# Side-chain swaps in a minibinder against a DUF4296 protein

One residue of this binding site has no side chain at all: a glycine, set in a helix among aromatic, aliphatic and polar neighbours. It belongs to our target, a DUF4296 domain-containing protein from Fluviicola.

Target sequence: MKIILFIALLVLTQSCHDGLEGLQKPDNLIPKTEMIDLMTDIYILEAHISNTYTTVNRYYKVMNASGRAYLKSKNITEKQYEDSYIYYNGTKEEFKFIIDKVQENLQKKSIEMQKKS

Starting minibinder, 92 residues: SLYEELIKKFRKIVREGIKAVKEAKSEKEALKIMRKVLIKAQRLIDKYIELSKKASGENVLTDDQIKKFFFFLGHFKFKLGLIVERVKEREN

Backbone model:
């Protein structure tokens, strides 16, 4: 029985190491600062689309088109994004740093939206 | 903790949801499964937010933990949509 999961990607990386000669960097690793911005933007895009398109049929078509177009506009393939995501989740310290920065960016944007009234 | 329980249950939904959508035989079936999986994930976070409001002290979900959940949920939704498209391509 095969399990291919978003969370399985997180679990694959048990603790940061070393275990195997360490991390295999993908050939097209997205730089950490850019990865943080991409993850923030994709989350915001997904949230807007989910809020606008309440049926799954319309949601997935719009989200696929928009998410792919966004990555393409950044010159990033889906595979490159997935491989970079796996790499950064491969070390606990890198994953924590990136997630903390994404959360910080989301919090700043939330505060800015409250002040617009 | 409530957060560890939430993530454990969410990971189960993710594993089973991906498998079920991949095994669908048509776009229509895949979308039906995706809807059910996302409703289940939404009900899960709603339940744990309510439990957190009734909890006191250290067993509450923090804002950061809730944001982490929604971050993972958003990426999960994106991945499910891509799988539905692969199912559609196989159908045609």
């Amino acid at each position: 029985m095969k399990i291919i999961l978003f969370i399985a990607l997180l679990v694959l990386t048990q603790s940061c190491h070393d275990g195997l000669e360490g991390l295999q960097k993908p050939d097209n690793l997205i730089p950490k600062t850019e990865m943080i911005d991409l993850m923030t933007d994709i989350y915001i895009l997904e949230a807007h689309i989910s809020n606008t398109y309440t049926t799954v049929n319309r949601y997935y078509k719009v989200m696929n088109a928009s998410g792919r177009a966004y990555l393409k506009s950044k010159n990033i393939t889906e595979k490159q994004y997935e491989d970079s995501y796996i790499y950064y989740n491969g070390t606990k310290e890198e994953f924590k740093f990136i997630i903390d920065k994404v959360q910080e960016n989301l919090q700043k944007k939330s505060i800015e939206m409250q002040k617009k009234s | 903790s409530l957060y560890e329980e939430l993530i454990k249950k969410f990971r189960k939904i993710v594993r089973e949801g991906i498998k079920a959508v991949k095994e669908a035989k048509s776009e229509k079936e895949a979308l039906k499964i995706m809807r059910k999986v996302l409703i289940k994930a939404q009900r899960l976070i709603d339940k744990y937010i309510e439990l957190s409001k009734k909890a006191s002290g250290e067993n509450v979900l923090t804002d950061d933990q809730i944001k982490k959940f929604f971050f993972f949920l958003g990426h999960f939704k994106f991945k499910l949509g891509l799988i539905v498209e692969r199912v559609k391509e196989r159908e045609n």

Every structure and binding effect here is computed, not measured. Each variant makes a swap in the binder and is compared with the parent, the best design so far.

## 1. K67->D

What happens if we reverse a charge on binder helix 3 with K67->D? Predicted affinity hardly moves. The lysine only grazes target Q103 and Q107, and the aspartate grazes Q103, so the charge probably has little to act on. The starting design remains the parent.

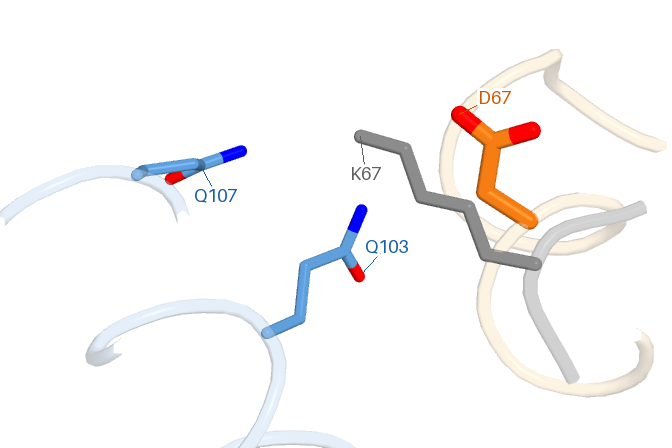
K67->D beside target Q103 and Q107, with the old side chain gray, the new one orange and target residues blue. Throughout, dashed lines are the polar contacts of just the one model drawn; the discussion ignores those that don't recur across predictions.

## 2. F78->I

Can isoleucine stand in for a ring on helix 3, as in F78->I? The variant ranks far lower and is dropped. The phenylalanine lies against target I42, M63 and G67, our glycine, which plausibly leaves room for a broad ring. The variant cannot be placed reliably on the target, so its contacts are unknown.

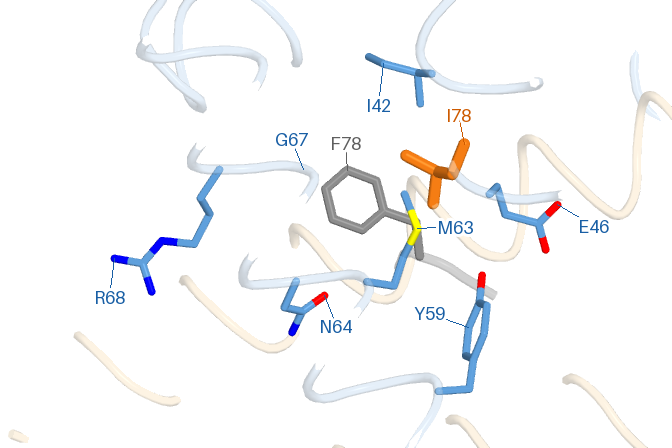
F78->I among target I42, M63 and G67.

## 3. F78->L

How about F78->L, which branches farther from the backbone? Predicted affinity decreases, and the parent stays. Leucine suits a helix better than isoleucine, which may explain the smaller penalty. Again the binding geometry is uncertain, but hydrophobicity alone seems insufficient for the surface around target I42, M63 and G67.

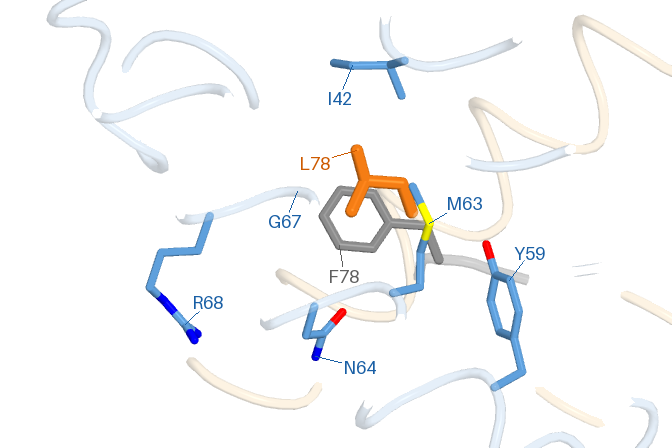
F78->L with target I42, M63, N64 and G67.

## 4. M34->V

Over on helix 2, what does M34->V do? It is expected to reduce affinity, so we keep methionine. That long, flexible side chain reaches target V56 and Y59. Valine is shorter and less comfortable in a helix, and either could matter, but the variant yields no trustworthy complex to inspect.

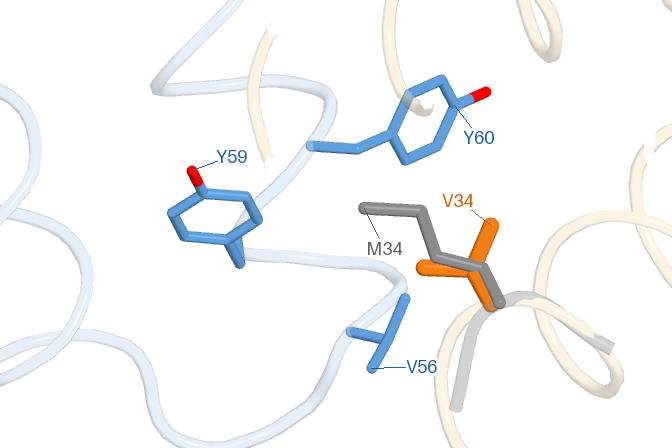
M34->V, overlaid on the parent's pose, near target V56, Y59 and Y60.

## 5. H75->L

Suppose we trade a polar ring on helix 3 for a hydrocarbon, with H75->L? The modelled interface improves greatly, and this variant becomes the parent.

Histidine only skims target M39, I42 and Y81, whereas leucine settles against M39, I42 and Y43. This patch is largely nonpolar and probably prefers a side chain with no hydrogen-bonding needs. Binder helix 1 also engages, with I7 meeting target K92 and F95 and binder F10 meeting F95, although binder M34 leaves target Y59.

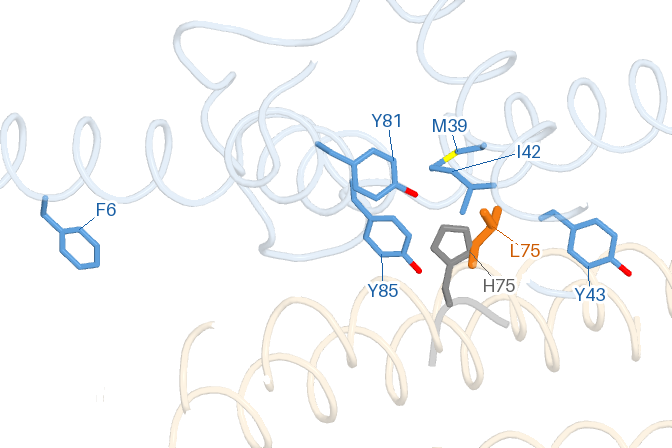
H75->L amid target M39, I42, Y43 and Y81.

## 6. L31->S

What follows when L31->S puts a small polar residue on helix 2? Predicted affinity decreases sharply, and the swap is discarded. Leucine rests on target Y60, while serine finds no lasting partner. Binder M34 now touches Y60, apparently without making up for the lost hydrophobic cover, and the salt bridge from binder K77 to target E46 also disappears.

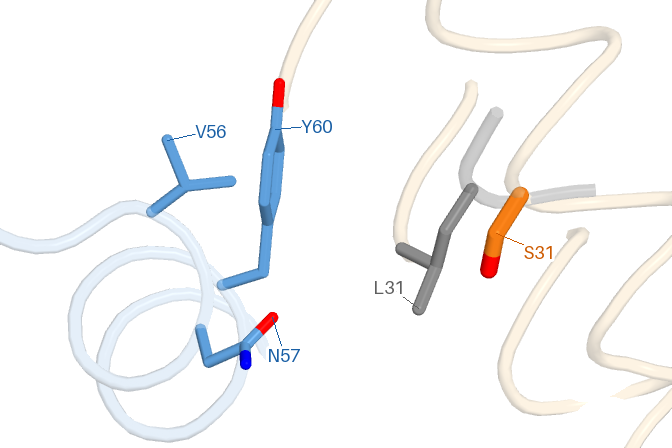
L31->S near target V56, N57 and Y60.

## 7. F78->T

With L75 in place, how does F78->T fare? It is predicted to bind much more weakly, so phenylalanine stays. In this parent the ring spans target I42, M63, G67, L71 and Y81. No dependable arrangement emerges for the variant, but threonine is presumably too small and polar for so broad a hydrophobic surface.

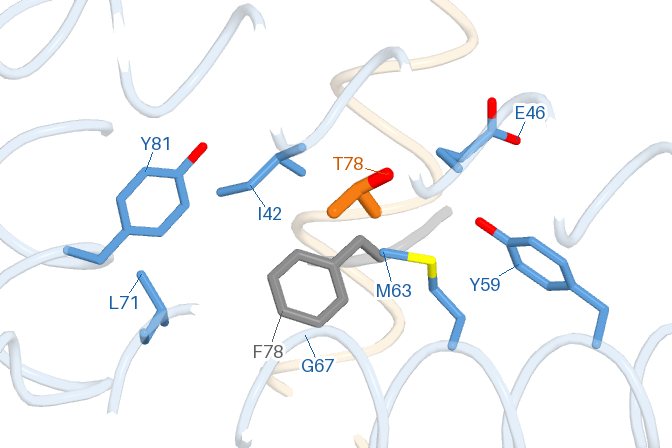
F78->T with target I42, M63, G67, L71 and Y81.

## 8. F71->I

What of another helix 3 phenylalanine, changed by F71->I? Predicted affinity increases substantially, giving us a new parent.

The ring contacts target Y43, Q103 and L106. Isoleucine keeps these and adds V102, suggesting that a compact, branched shape fits here more snugly, even though binder F10 loses target F95. Notice that the same chemical swap is very costly at binder position 78: its effect depends on the surroundings.

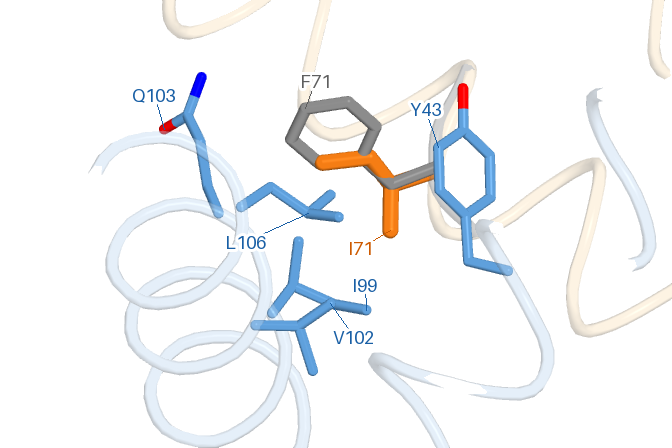
F71->I against target Y43, V102, Q103 and L106.

## 9. F72->R

And if F72->R brings a charge in next door? The variant ranks higher and is carried forward as the parent.

Phenylalanine touches target N89, F95 and I99. Arginine retains F95 and I99, plausibly through its hydrocarbon stem, and forms no salt bridge. Elsewhere, binder I71 gains target I99 and binder M34 regains target Y59, while binder E4 loses its bridges to target K92 and K96. These mixed changes do not clearly explain the gain.

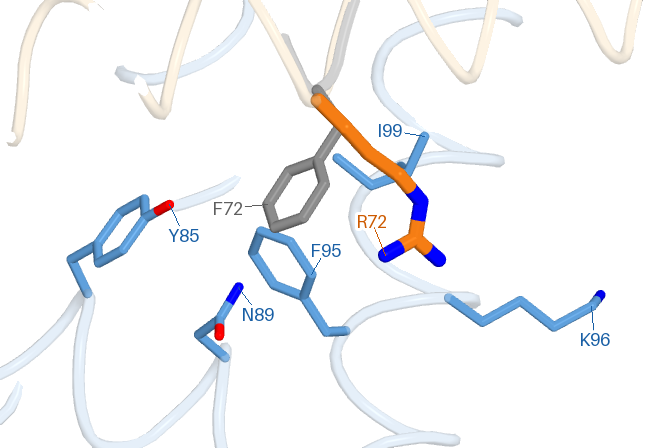
F72->R near target N89, F95 and I99.

## 10. K79->V

Does shortening and neutralizing a helix 3 lysine with K79->V matter? The ranking is about the same, and the parent stands. Lysine forms a salt bridge and a backbone hydrogen bond with target E82 and lies along Y85 and I86. Valine instead contacts target Y81 and Y85. Binder K22 picks up a bridge to E82, which may compensate.

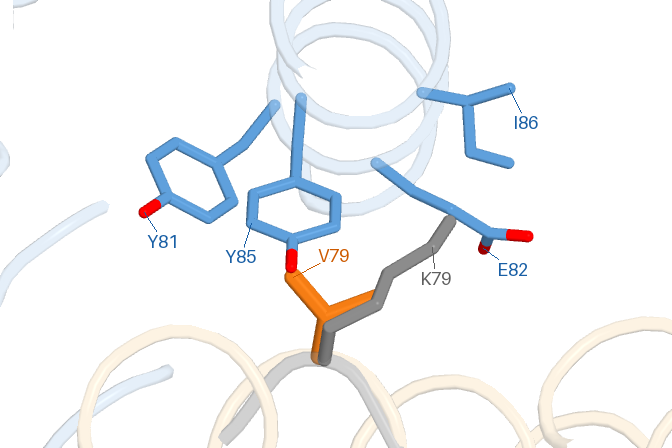
K79->V beside target Y81, E82, Y85 and I86.

## 11. V84->M

What does extra length do late in helix 3, with V84->M? Predicted affinity is essentially unchanged, so valine remains. Both side chains lean on target Y60, and methionine's greater reach finds no new partner.

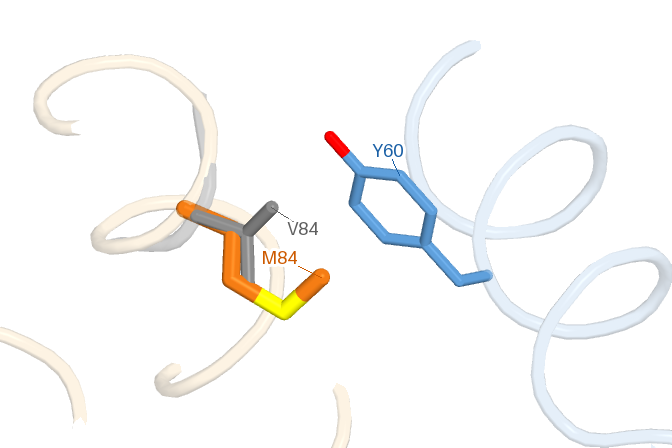
V84->M next to target Y60.

## 12. F78->Y

How does the interface respond when F78->Y adds a hydroxyl to the ring? The variant ranks level with the parent, which we keep. Tyrosine preserves the packing with target I42, M63, G67 and Y81, loses L71, and adds a backbone hydrogen bond with target Y59. Set beside isoleucine, leucine and threonine, it suggests that a large aromatic ring is what counts here.

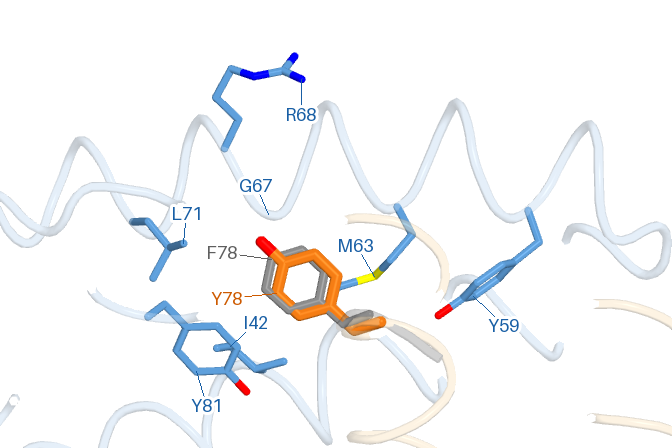
F78->Y among target I42, Y59, M63, G67 and Y81.

## 13. I71->V

What if I71->V trims away one carbon? The modelled interface is about as good, and isoleucine is retained. Valine holds target Y43 and V102 but gives up I99, Q103 and L106. Renewed helix 1 contacts with target K92 and K96 may offset that. Both branched residues appear to suit this spot.

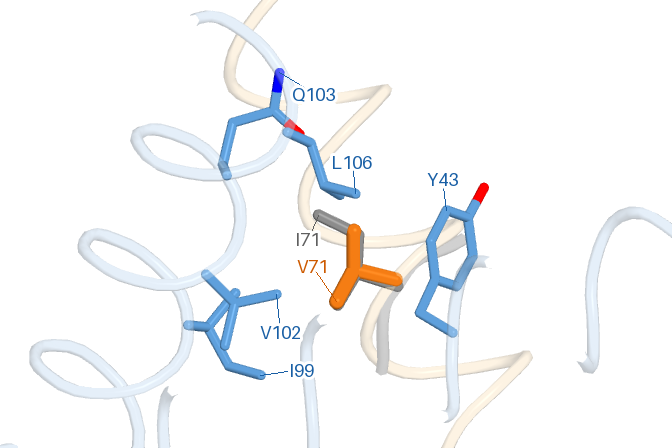
I71->V with target Y43, I99, V102, Q103 and L106.

## 14. E85->D

Does the length of an acid near the end of helix 3 count, as in E85->D? Expected affinity holds steady, and the parent is unchanged. Either acid hydrogen-bonds to target Y60 and N64 and pairs with R68. The flexible target arginine can probably accommodate both lengths.

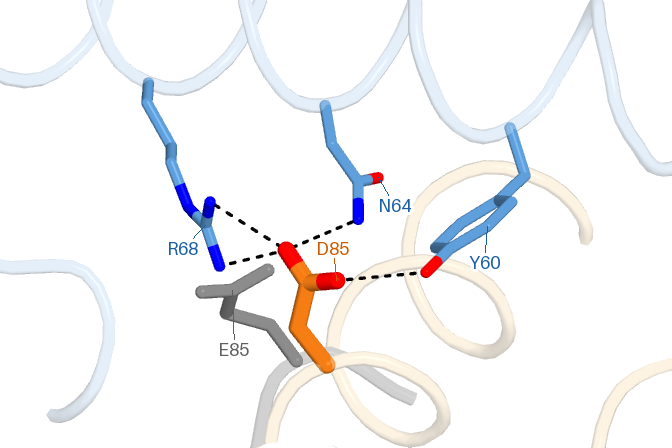
E85->D near target Y60, N64 and R68.

## 15. K67->R

What comes of exchanging one positive residue for another with K67->R? There is no appreciable change in rank, so lysine stays. In this parent it rests against target Q103, which arginine only brushes. Together with the aspartate variant, this points to a peripheral position that is indifferent to charge.

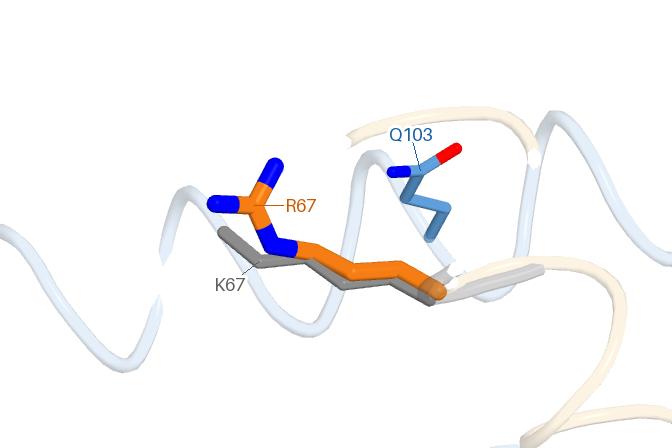
K67->R beside target Q103.

## 16. L75->Q

How does an amide of similar size behave, with L75->Q? The modelled interface deteriorates badly, and we keep leucine.

Leucine nestles against target M39 and I42. Glutamine still touches M39 and hydrogen-bonds to its backbone and to target Y81, but loses I42. Binder E27 also loses its hydrogen bond to target Y60. The new bonds probably fail to repay the cost of taking a polar group out of water, which would fit histidine's poor showing too.

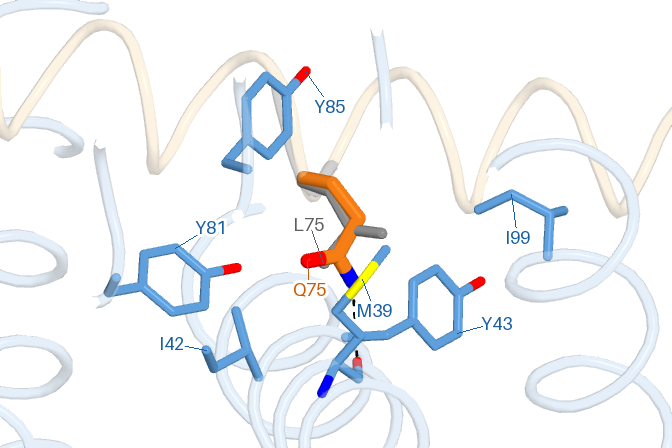
L75->Q amid target M39, I42, Y43 and Y81.

## 17. G81->H

What happens when G81->H gives a helix 3 glycine a side chain? Predicted binding is much the same, and the swap is not adopted. Glycine scarcely reaches target Y60 and N64, while histidine sits against Y60 and M63. However, binder M34, R35 and K77 lose contacts with target Y59, V56 and S50 respectively, so gains and losses may cancel.

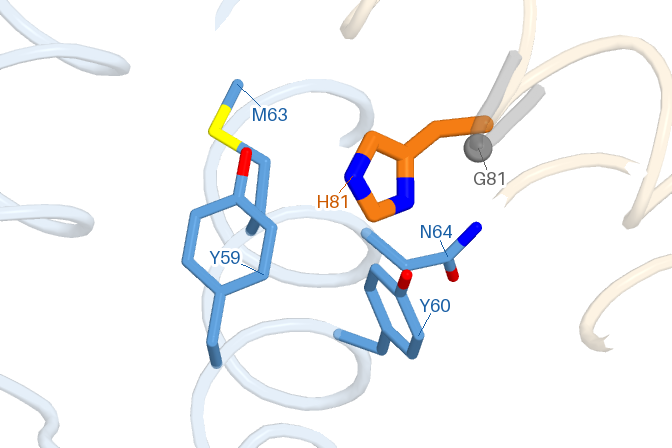
G81->H near target Y60, M63 and N64.

## 18. F70->L

Does replacing a helix 3 ring through F70->L shift the balance? The variant ranks alongside the parent and does not replace it. Both residues make only glancing contact with target Y43, so this ring seems to contribute little to the interface.

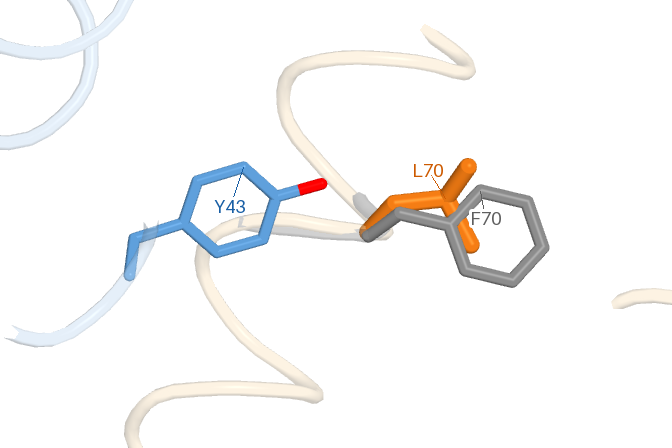
F70->L next to target Y43.

## What the target asks of a binder

The best design overall carries H75->L + F71->I + F72->R. Its interface is modelled with confidence, and it ranks far higher than the start.

Final sequence: SLYEELIKKFRKIVREGIKAVKEAKSEKEALKIMRKVLIKAQRLIDKYIELSKKASGENVLTDDQIKKFFIRLGLFKFKLGLIVERVKEREN

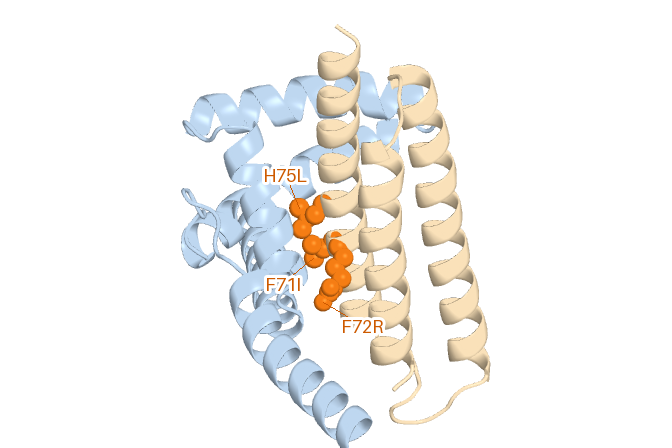
The final complex, with the target pale blue, the binder pale orange and the side chains changed from the start as orange spheres.

The predictions favor a hydrophobic centre on binder helix 3. Position 78 calls for an aromatic ring, phenylalanine or tyrosine, over target I42, M63 and G67. Position 75 does best with leucine against target M39 and I42, and position 71 with isoleucine or valine against target Y43 and V102. Arginine is preferred to phenylalanine at 72, for unclear reasons. On helix 2, the models favor leucine at 31 and methionine at 34, covering target V56, Y59 and Y60.

Around that centre, binder K68, K77 and E85 form modelled salt bridges with target D100, E46 and R68 respectively, although no variant removes these charges to test their worth. Binder positions 67, 70, 79, 81, 84 and 85 tolerate the swaps tried without clear benefit.

For predicted affinity, the choices to avoid are smaller nonaromatic residues at 78, polar residues at 75 even when they make hydrogen bonds, phenylalanine at 71, and short replacements such as serine at 31 or valine at 34.